Design review of a minibinder against a thioesterase

The target is a thioesterase, or possibly one domain of it, with this sequence: MENNIFYEGQVLWSQIDANVHLRHSAYADFCAQARSNMLNQLGLSLEEFNKRKIGPILFREELNYLREIGLDERIKVSVVITKFNSLNSRFSFRHEIFKENGVKAAVVVVDGAWMNIIERKLTNIPDEWKEIVRNIPKSEDYTEIDS

The starting design is a 94-residue minibinder: SDDDDVVVELTVTLINDDEPDRVVRVTFTPDGSWHISGAPPGMTVTVDRLDIDRVRFTVEVDGERFTVEVDLSKIGSTIVATNDDGNELTAVVN

Folding the sequences together gives this model.
């Protein structure tokens, strides 16, 4: 868990609705930020996406909301890869969002692929990017398709 | 832009529950992405993008499960799914 935390911080004021409540969409936003942080730390940045004209897209997102997060709370967000298909570069991540006291506030699972943003078509990623993906922390139930 | 977004409002009505209906919204942007907002604790929301205009929603709450497919191009449409227990999920495309 602690090795897999890629976002830690307070709720952003921009995420507060008119009733001074955290917008529930912020749970997914925290997960997206955690994914971005993780990929940056592993050497796969937005700059690399722009250079190769390849970016990730999601096909599926499952959000299990367990607890609300208050305005003054700090959170931690984990990322693990649960599936990778090296033949077509499709992937699945699991996120857990923890309140400061260790209580799990949400579980988020995403499935995604990669798109060539010029051609607007699904694509494989470069082999060097696949090696980066293989360095993502793995879930205990991780599976890989390579044939 | 925000004007090109499509918002699907999902409302769960549980017949034997005295609590307010549960509402969640899913906003789809023209670039193919979406975000989910409003889901109360105890709800699981799954968004499965089948193609550019076709999305399947699965909602689980209080032991009830609902599945509905929505055509995002049909602005103003309403779809109602009834599960095996007679409870309802209503999806409104805005």
């Amino acid at each position: 868990m602690e090795n897999n935390i890629f976002y830690e911080g307070q709720v952003l004021w921009s995420q507060i609705d008119a009733n001074v409540h955290l917008r529930h969409s912020a749970y997914a936003d925290f997960c997206a930020q955690a994914r971005s942080n993780m990929l940056n730390q592993l050497g796969l940045s937005l700059e690399e996406f722009n250079k190769r004209k390849i970016g990730p897209i999601l096909f599926r997102e499952e959000l299990n909301y367990l607890r609300e997060i208050g305005l003054d709370e700090r959170i931690k967000v984990s990322v693990v890869i649960t599936k990778f298909n090296s033949l077509n570069s499709r992937f699945s991540f699991r996120h857990e969002i923890f309140k400061e006291n260790g209580v799990k506030a949400a579980v988020v699972v995403v499935d995604g692929a990669w798109m060539n943003i010029i051609e607007r078509k699904l694509t494989n990623i470069p082999d060097e990017w696949k090696e980066i993906v293989r360095n993502i922390p793995k879930s205990e139930d991780y599976t890989e398709i390579d044939s | 832009s925000d004007d090109d977004d499509v918002v699907v409002e999902l409302t769960v009505t549980l017949i034997n529950d005295d609590e307010p209906d549960r509402v969640v919204r899913v906003t789809f942007t023209p670039d193919g992405s979406w975000h989910i907002s409003g889901a109360p604790p105890g709800m699981t929301v799954t968004v499965d993008r089948l193609d550019i205009d076709r999305v399947r929603f699965t909602v689980e709450v209080d032991g009830e499960r609902f599945t509905v497919e929505v055509d995002l191009s049909k602005i103003g449409s309403t779809i109602v799914a009834t599960n095996d227990d007679g409870n309802e999920l209503t999806a409104v495309v805005n």

All structures here are generated by a model, and all effects on binding are predicted from them rather than measured.

The first step puts tyrosine in place of the binder's Arg49, and predicted affinity decreases sharply from the starting design, our initial reference. Arg49 lies on the binder's fourth strand, where it pairs backbone to backbone with the target's Phe59 and packs against it. With tyrosine, the model finds no reliable binding pose. A rigid ring may fit poorly where a long, flexible side chain lay.

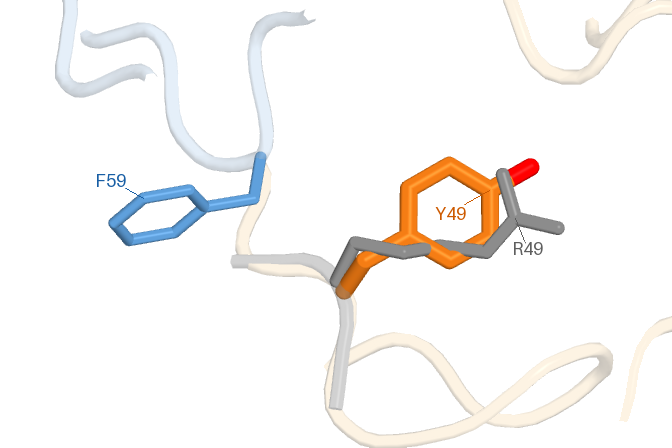
Tyrosine in place of Arg49 beside the target's Phe59, with the old side chain in gray, the new one in orange and target residues in blue. In every panel, a dashed line is a polar contact in that particular model; some don't hold up in repeat predictions, and the text doesn't count them.

Alanine in place of Val45 is expected to hurt badly. This residue, on the same strand, forms a backbone hydrogen bond with the target's Leu63, and after the swap the docking becomes uncertain. Alanine could make the same bond, but it favors strands less than valine and fills less space, either of which might loosen the pairing.

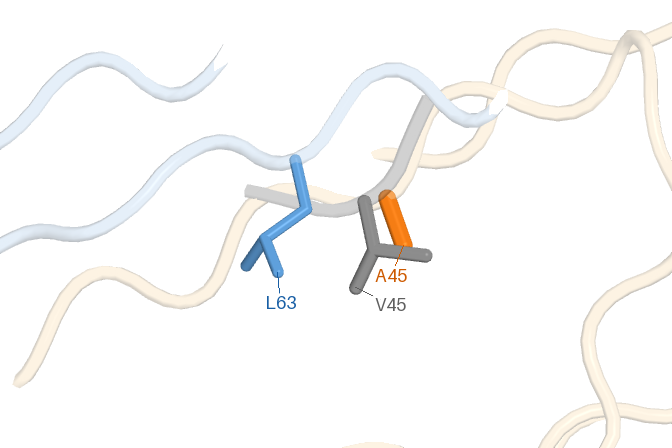
Alanine in place of Val45, with the target's Leu63.

The next step combines isoleucine in place of Met43 with glutamate in place of Val47, and it scores far below the reference. The original residues pair with the backbones of the target's Tyr65 and Glu61, respectively, while the variant has no dependable pose. Repulsion between the new glutamate and the target's Glu61 is plausible, though the two swaps cannot be judged separately.

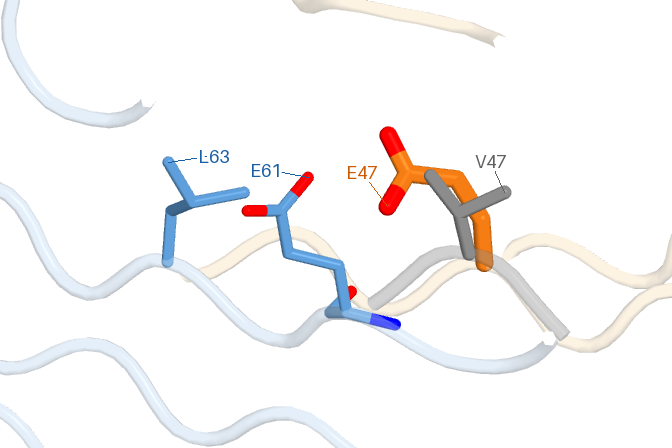
Glutamate in place of Val47, with the target's Glu61 and Leu63.

With tryptophan in place of Val45, the design is less likely to bind, by the model. The backbone bond to the target's Leu63 survives, and the ring adds packing against the target's Tyr65. Extra contact brings no benefit here, perhaps because the site suits valine's size better than something much larger or smaller.

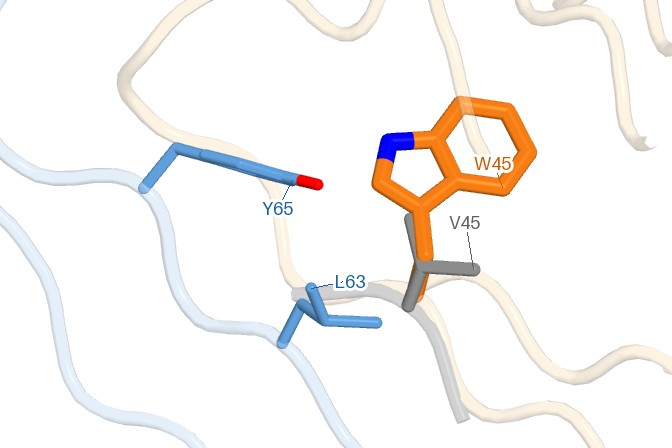
Tryptophan in place of Val45, with the target's Leu63 and Tyr65.

Predicted affinity also decreases with isoleucine in place of Val45 and asparagine in place of Thr46. Isoleucine keeps the backbone bond to the target's Leu63. Asparagine packs on the target's Arg60 and Glu62, as threonine does, and adds a hydrogen bond to Arg60. These contacts do not explain the loss. Asparagine's weaker preference for strands or isoleucine's extra bulk could be responsible.

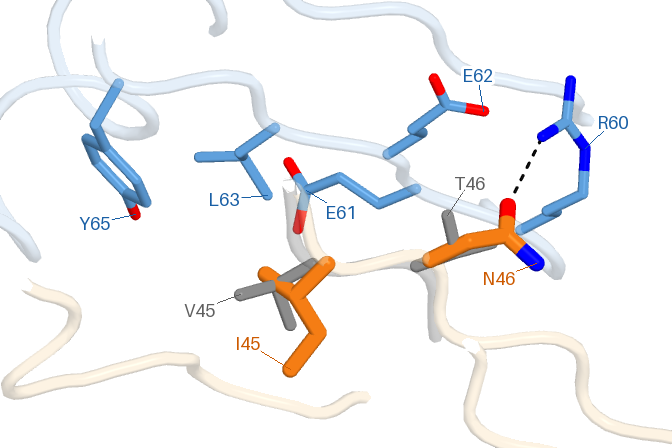
Isoleucine in place of Val45 and asparagine in place of Thr46, with the target's Arg60 through Leu63 and Tyr65.

Aspartate in place of Val47 scores far below the reference. Valine pairs with the backbone of the target's Glu61, but the aspartate variant cannot be placed with confidence. Both acids tried here accompany a large loss, which suggests that negative charge is unwelcome beside Glu61. Aspartate is also a poor strand former.

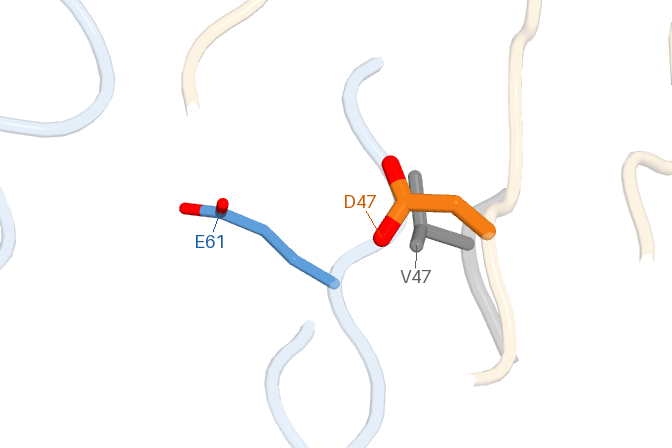
Aspartate in place of Val47, with the target's Glu61.

Aspartate in place of Ser37, on the binder's third strand, leaves predicted affinity about the same. Serine only grazes the target's helical residues His24 and Ser25, whereas aspartate hydrogen-bonds to the His24 backbone. Meanwhile the binder's Thr44 loses its hydrogen bond to the target's Asn64, so gain and loss may cancel. The starting design remains the reference.

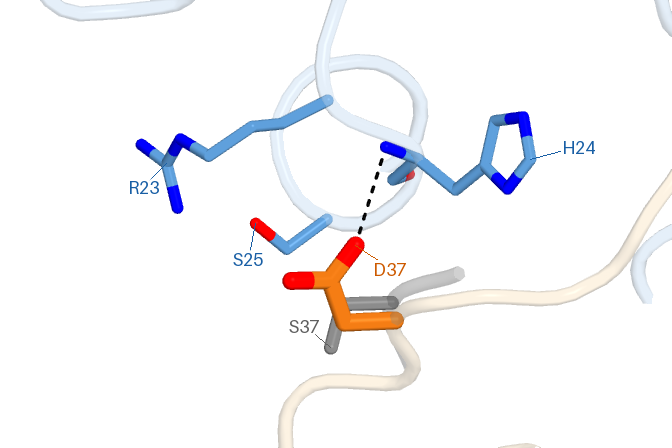
Aspartate in place of Ser37, with the target's Arg23, His24 and Ser25.

Glutamine in place of Thr44 is expected to hurt. From the fourth strand, threonine packs against the target's Glu62 and hydrogen-bonds to its Asn64. The glutamine variant yields no trustworthy pose. A short, branched side chain probably supports the strand and positions its polar group better than a long, mobile one.

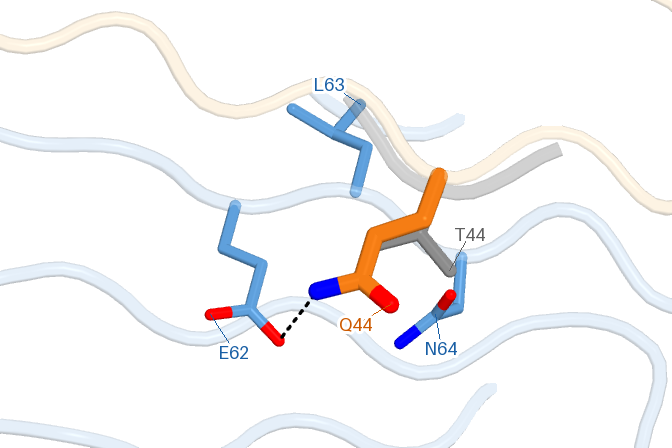
Glutamine in place of Thr44, with the target's Glu62, Leu63 and Asn64.

Predicted affinity increases with aspartate in place of His35. The histidine, on the third strand, has no consistent contact with the target, while aspartate rests against the target's Ser25. A smaller polar group may fit more easily beside that helix. The design with Asp35 becomes the reference.

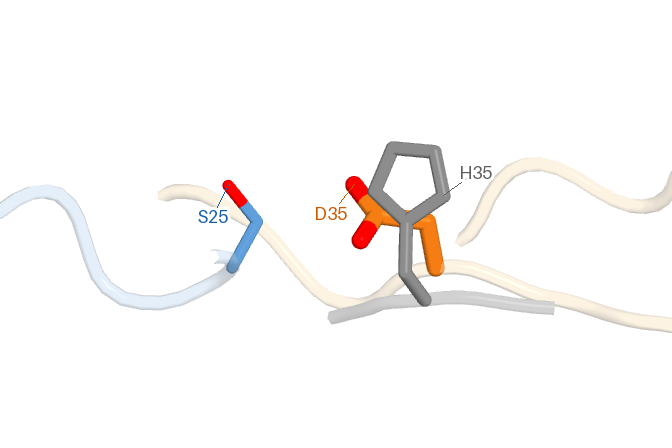
Aspartate in place of His35, with the target's Ser25.

Asparagine in place of Asp48 scores about level with the new reference. Both side chains pack on the target's Arg60 from the fourth strand, so the negative charge appears to contribute little despite the nearby arginine. Asp48 stays.

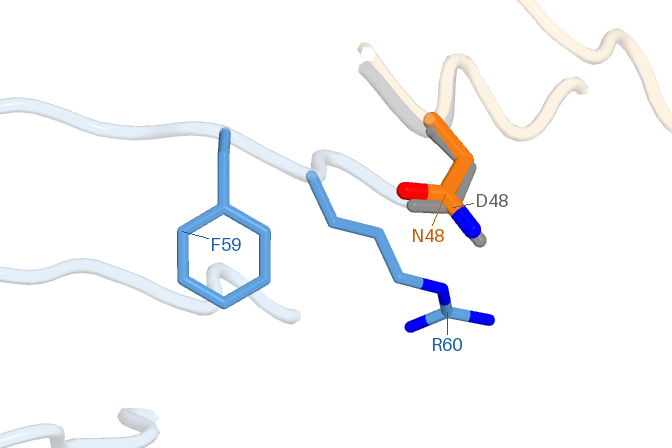
Asparagine in place of Asp48, with the target's Phe59 and Arg60.

Glutamate in place of Pro40 makes the design more likely to bind, by the model. Proline, in the loop between the third and fourth strands, brushes the target's His24 and Tyr65, and glutamate brushes only Tyr65. The contacts offer no explanation, although removing proline's ring might let the loop settle more comfortably. Glu40 joins Asp35 in the reference.

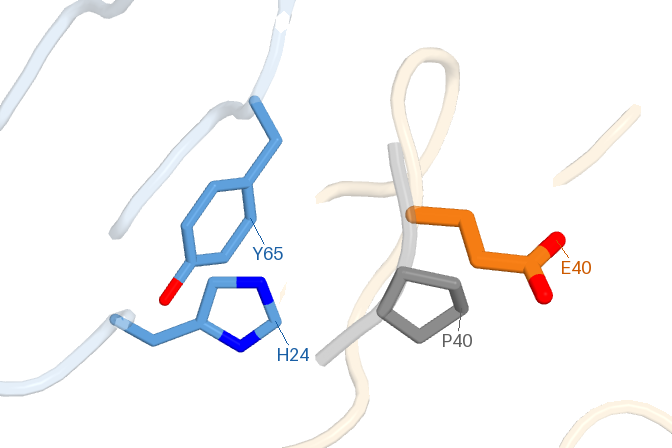
Glutamate in place of Pro40, with the target's His24 and Tyr65.

Lysine in place of Trp34 brings a steep decrease in predicted affinity. From the third strand, tryptophan packs on the target's Phe59 and Glu61 and hydrogen-bonds to Glu61. Lysine still packs on Glu61 and forms a salt bridge with it, and the binder's Ile36 gains packing on the target's Leu63, but the Phe59 contact disappears. Complementary charge seems a poor substitute for a broad aromatic surface.

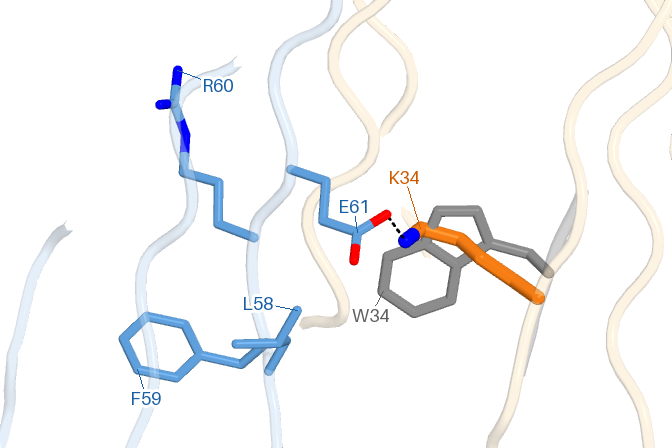
Lysine in place of Trp34, with the target's Leu58 through Glu61.

Together, lysine in place of Ile36 and glutamine in place of Arg49 are expected to hurt severely. In the reference, Ile36 lightly touches the target's His24, Ser25, Glu61 and Leu63, and Arg49 pairs with the backbone of the target's Phe59. The variant has no convincing pose. Burying a charge near Leu63 could be costly, but position 49 has already proved sensitive, so either swap may be the cause.

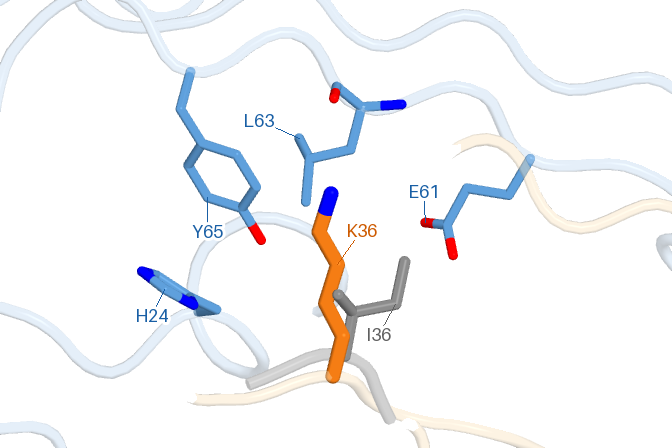
Lysine in place of Ile36, laid onto the earlier design's pose, with the target's His24, Glu61, Leu63 and Tyr65.

Isoleucine in place of Thr46 scores above the reference. Its packing partners are unchanged, the target's Arg60 and Glu62. Isoleucine keeps threonine's strand-favoring branch and probably covers the hydrocarbon stems of those charged residues better. That reading also fits the earlier asparagine variant, where a hydrogen bond came with no overall gain. Ile46 is carried forward.

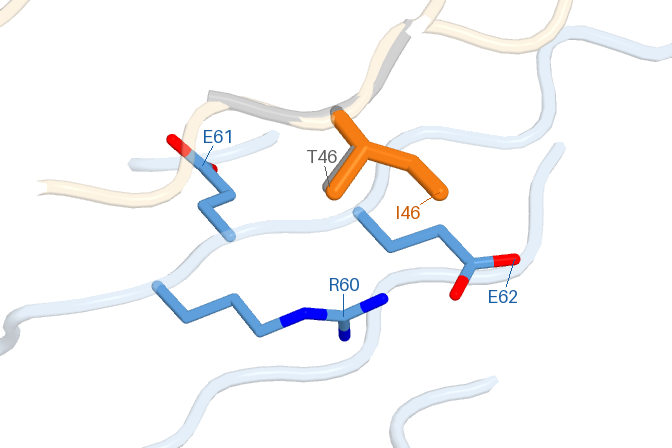
Isoleucine in place of Thr46, with the target's Arg60, Glu61 and Glu62.

Valine in place of Pro41, along with glutamate in place of Asp48, is expected to help. Proline packs on the target's Tyr65 and Glu68, whereas valine lies along the target's loop at Leu66, Arg67 and Glu68. Position 48 keeps its contact with the target's Arg60, and the binder's Ala39 stops packing on the target's His24. A better fit between the loops may contribute, as may glutamate's greater ease in a strand, but neither swap is tested alone. Both enter the reference.

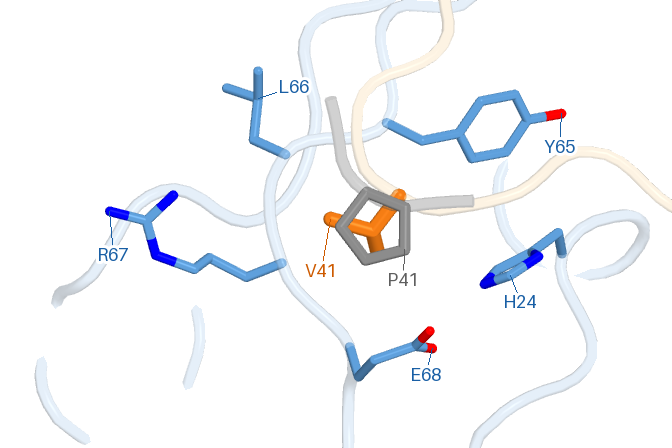
Valine in place of Pro41, with the target's His24 and Tyr65 through Glu68.

With glutamine in place of Glu48, predicted affinity is essentially unchanged. Packing on the target's Arg60 persists, while the binder's Arg49 loses its packing on the target's Phe59. Once again, charge at position 48 appears dispensable. The reference keeps Glu48.

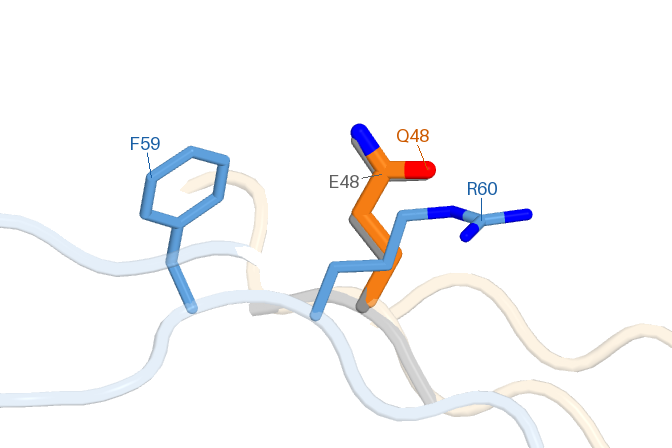
Glutamine in place of Glu48, with the target's Phe59 and Arg60.

The best design overall carries Asp35, Glu40, Val41, Ile46 and Glu48. It scores far above the start, and its interface is predicted with confidence. Its sequence is: SDDDDVVVELTVTLINDDEPDRVVRVTFTPDGSWDISGAEVGMTVIVERLDIDRVRFTVEVDGERFTVEVDLSKIGSTIVATNDDGNELTAVVN

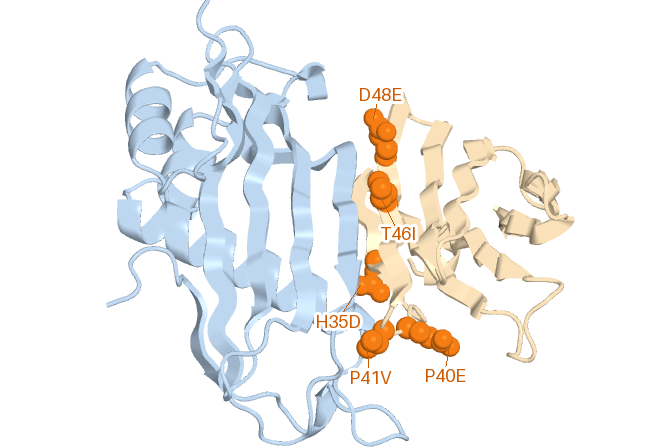
The whole final complex, with the target in pale blue, the binder in pale orange and the side chains that differ from the start as orange spheres.

For this target, the predictions favor a binder strand that pairs with the backbone from Phe59 to Tyr65. Binder residues Gly42, Met43, Val45, Val47 and Arg49 make those bonds, and even at such positions the side chain matters. The model prefers valine at 45 and 47, arginine at 49, threonine at 44 beside the target's Asn64, and isoleucine at 46 across the target's Arg60 and Glu62. Position 48 accepts an acid or its amide.

On the neighboring binder strand, the predictions favor keeping Trp34, which covers the target's Leu58 through Glu61. Ile36, against the target's Leu63, is best left hydrophobic on present evidence. Aspartate is preferred to histidine at 35, although it ends up near the like charge of the target's Asp29. In the binder's loop, Ala39 hydrogen-bonds to the target's His24, and the favored design has glutamate at 40 and valine at 41, the latter supported only as part of a double swap.

The predictions argue against an acid at binder position 47, a much smaller or larger residue at 45, glutamine at 44, tyrosine at 49, and trading the aromatic ring at 34 for a salt bridge. An added hydrogen bond is not enough to signal a gain here, and close packing along a well-formed strand appears to count for more.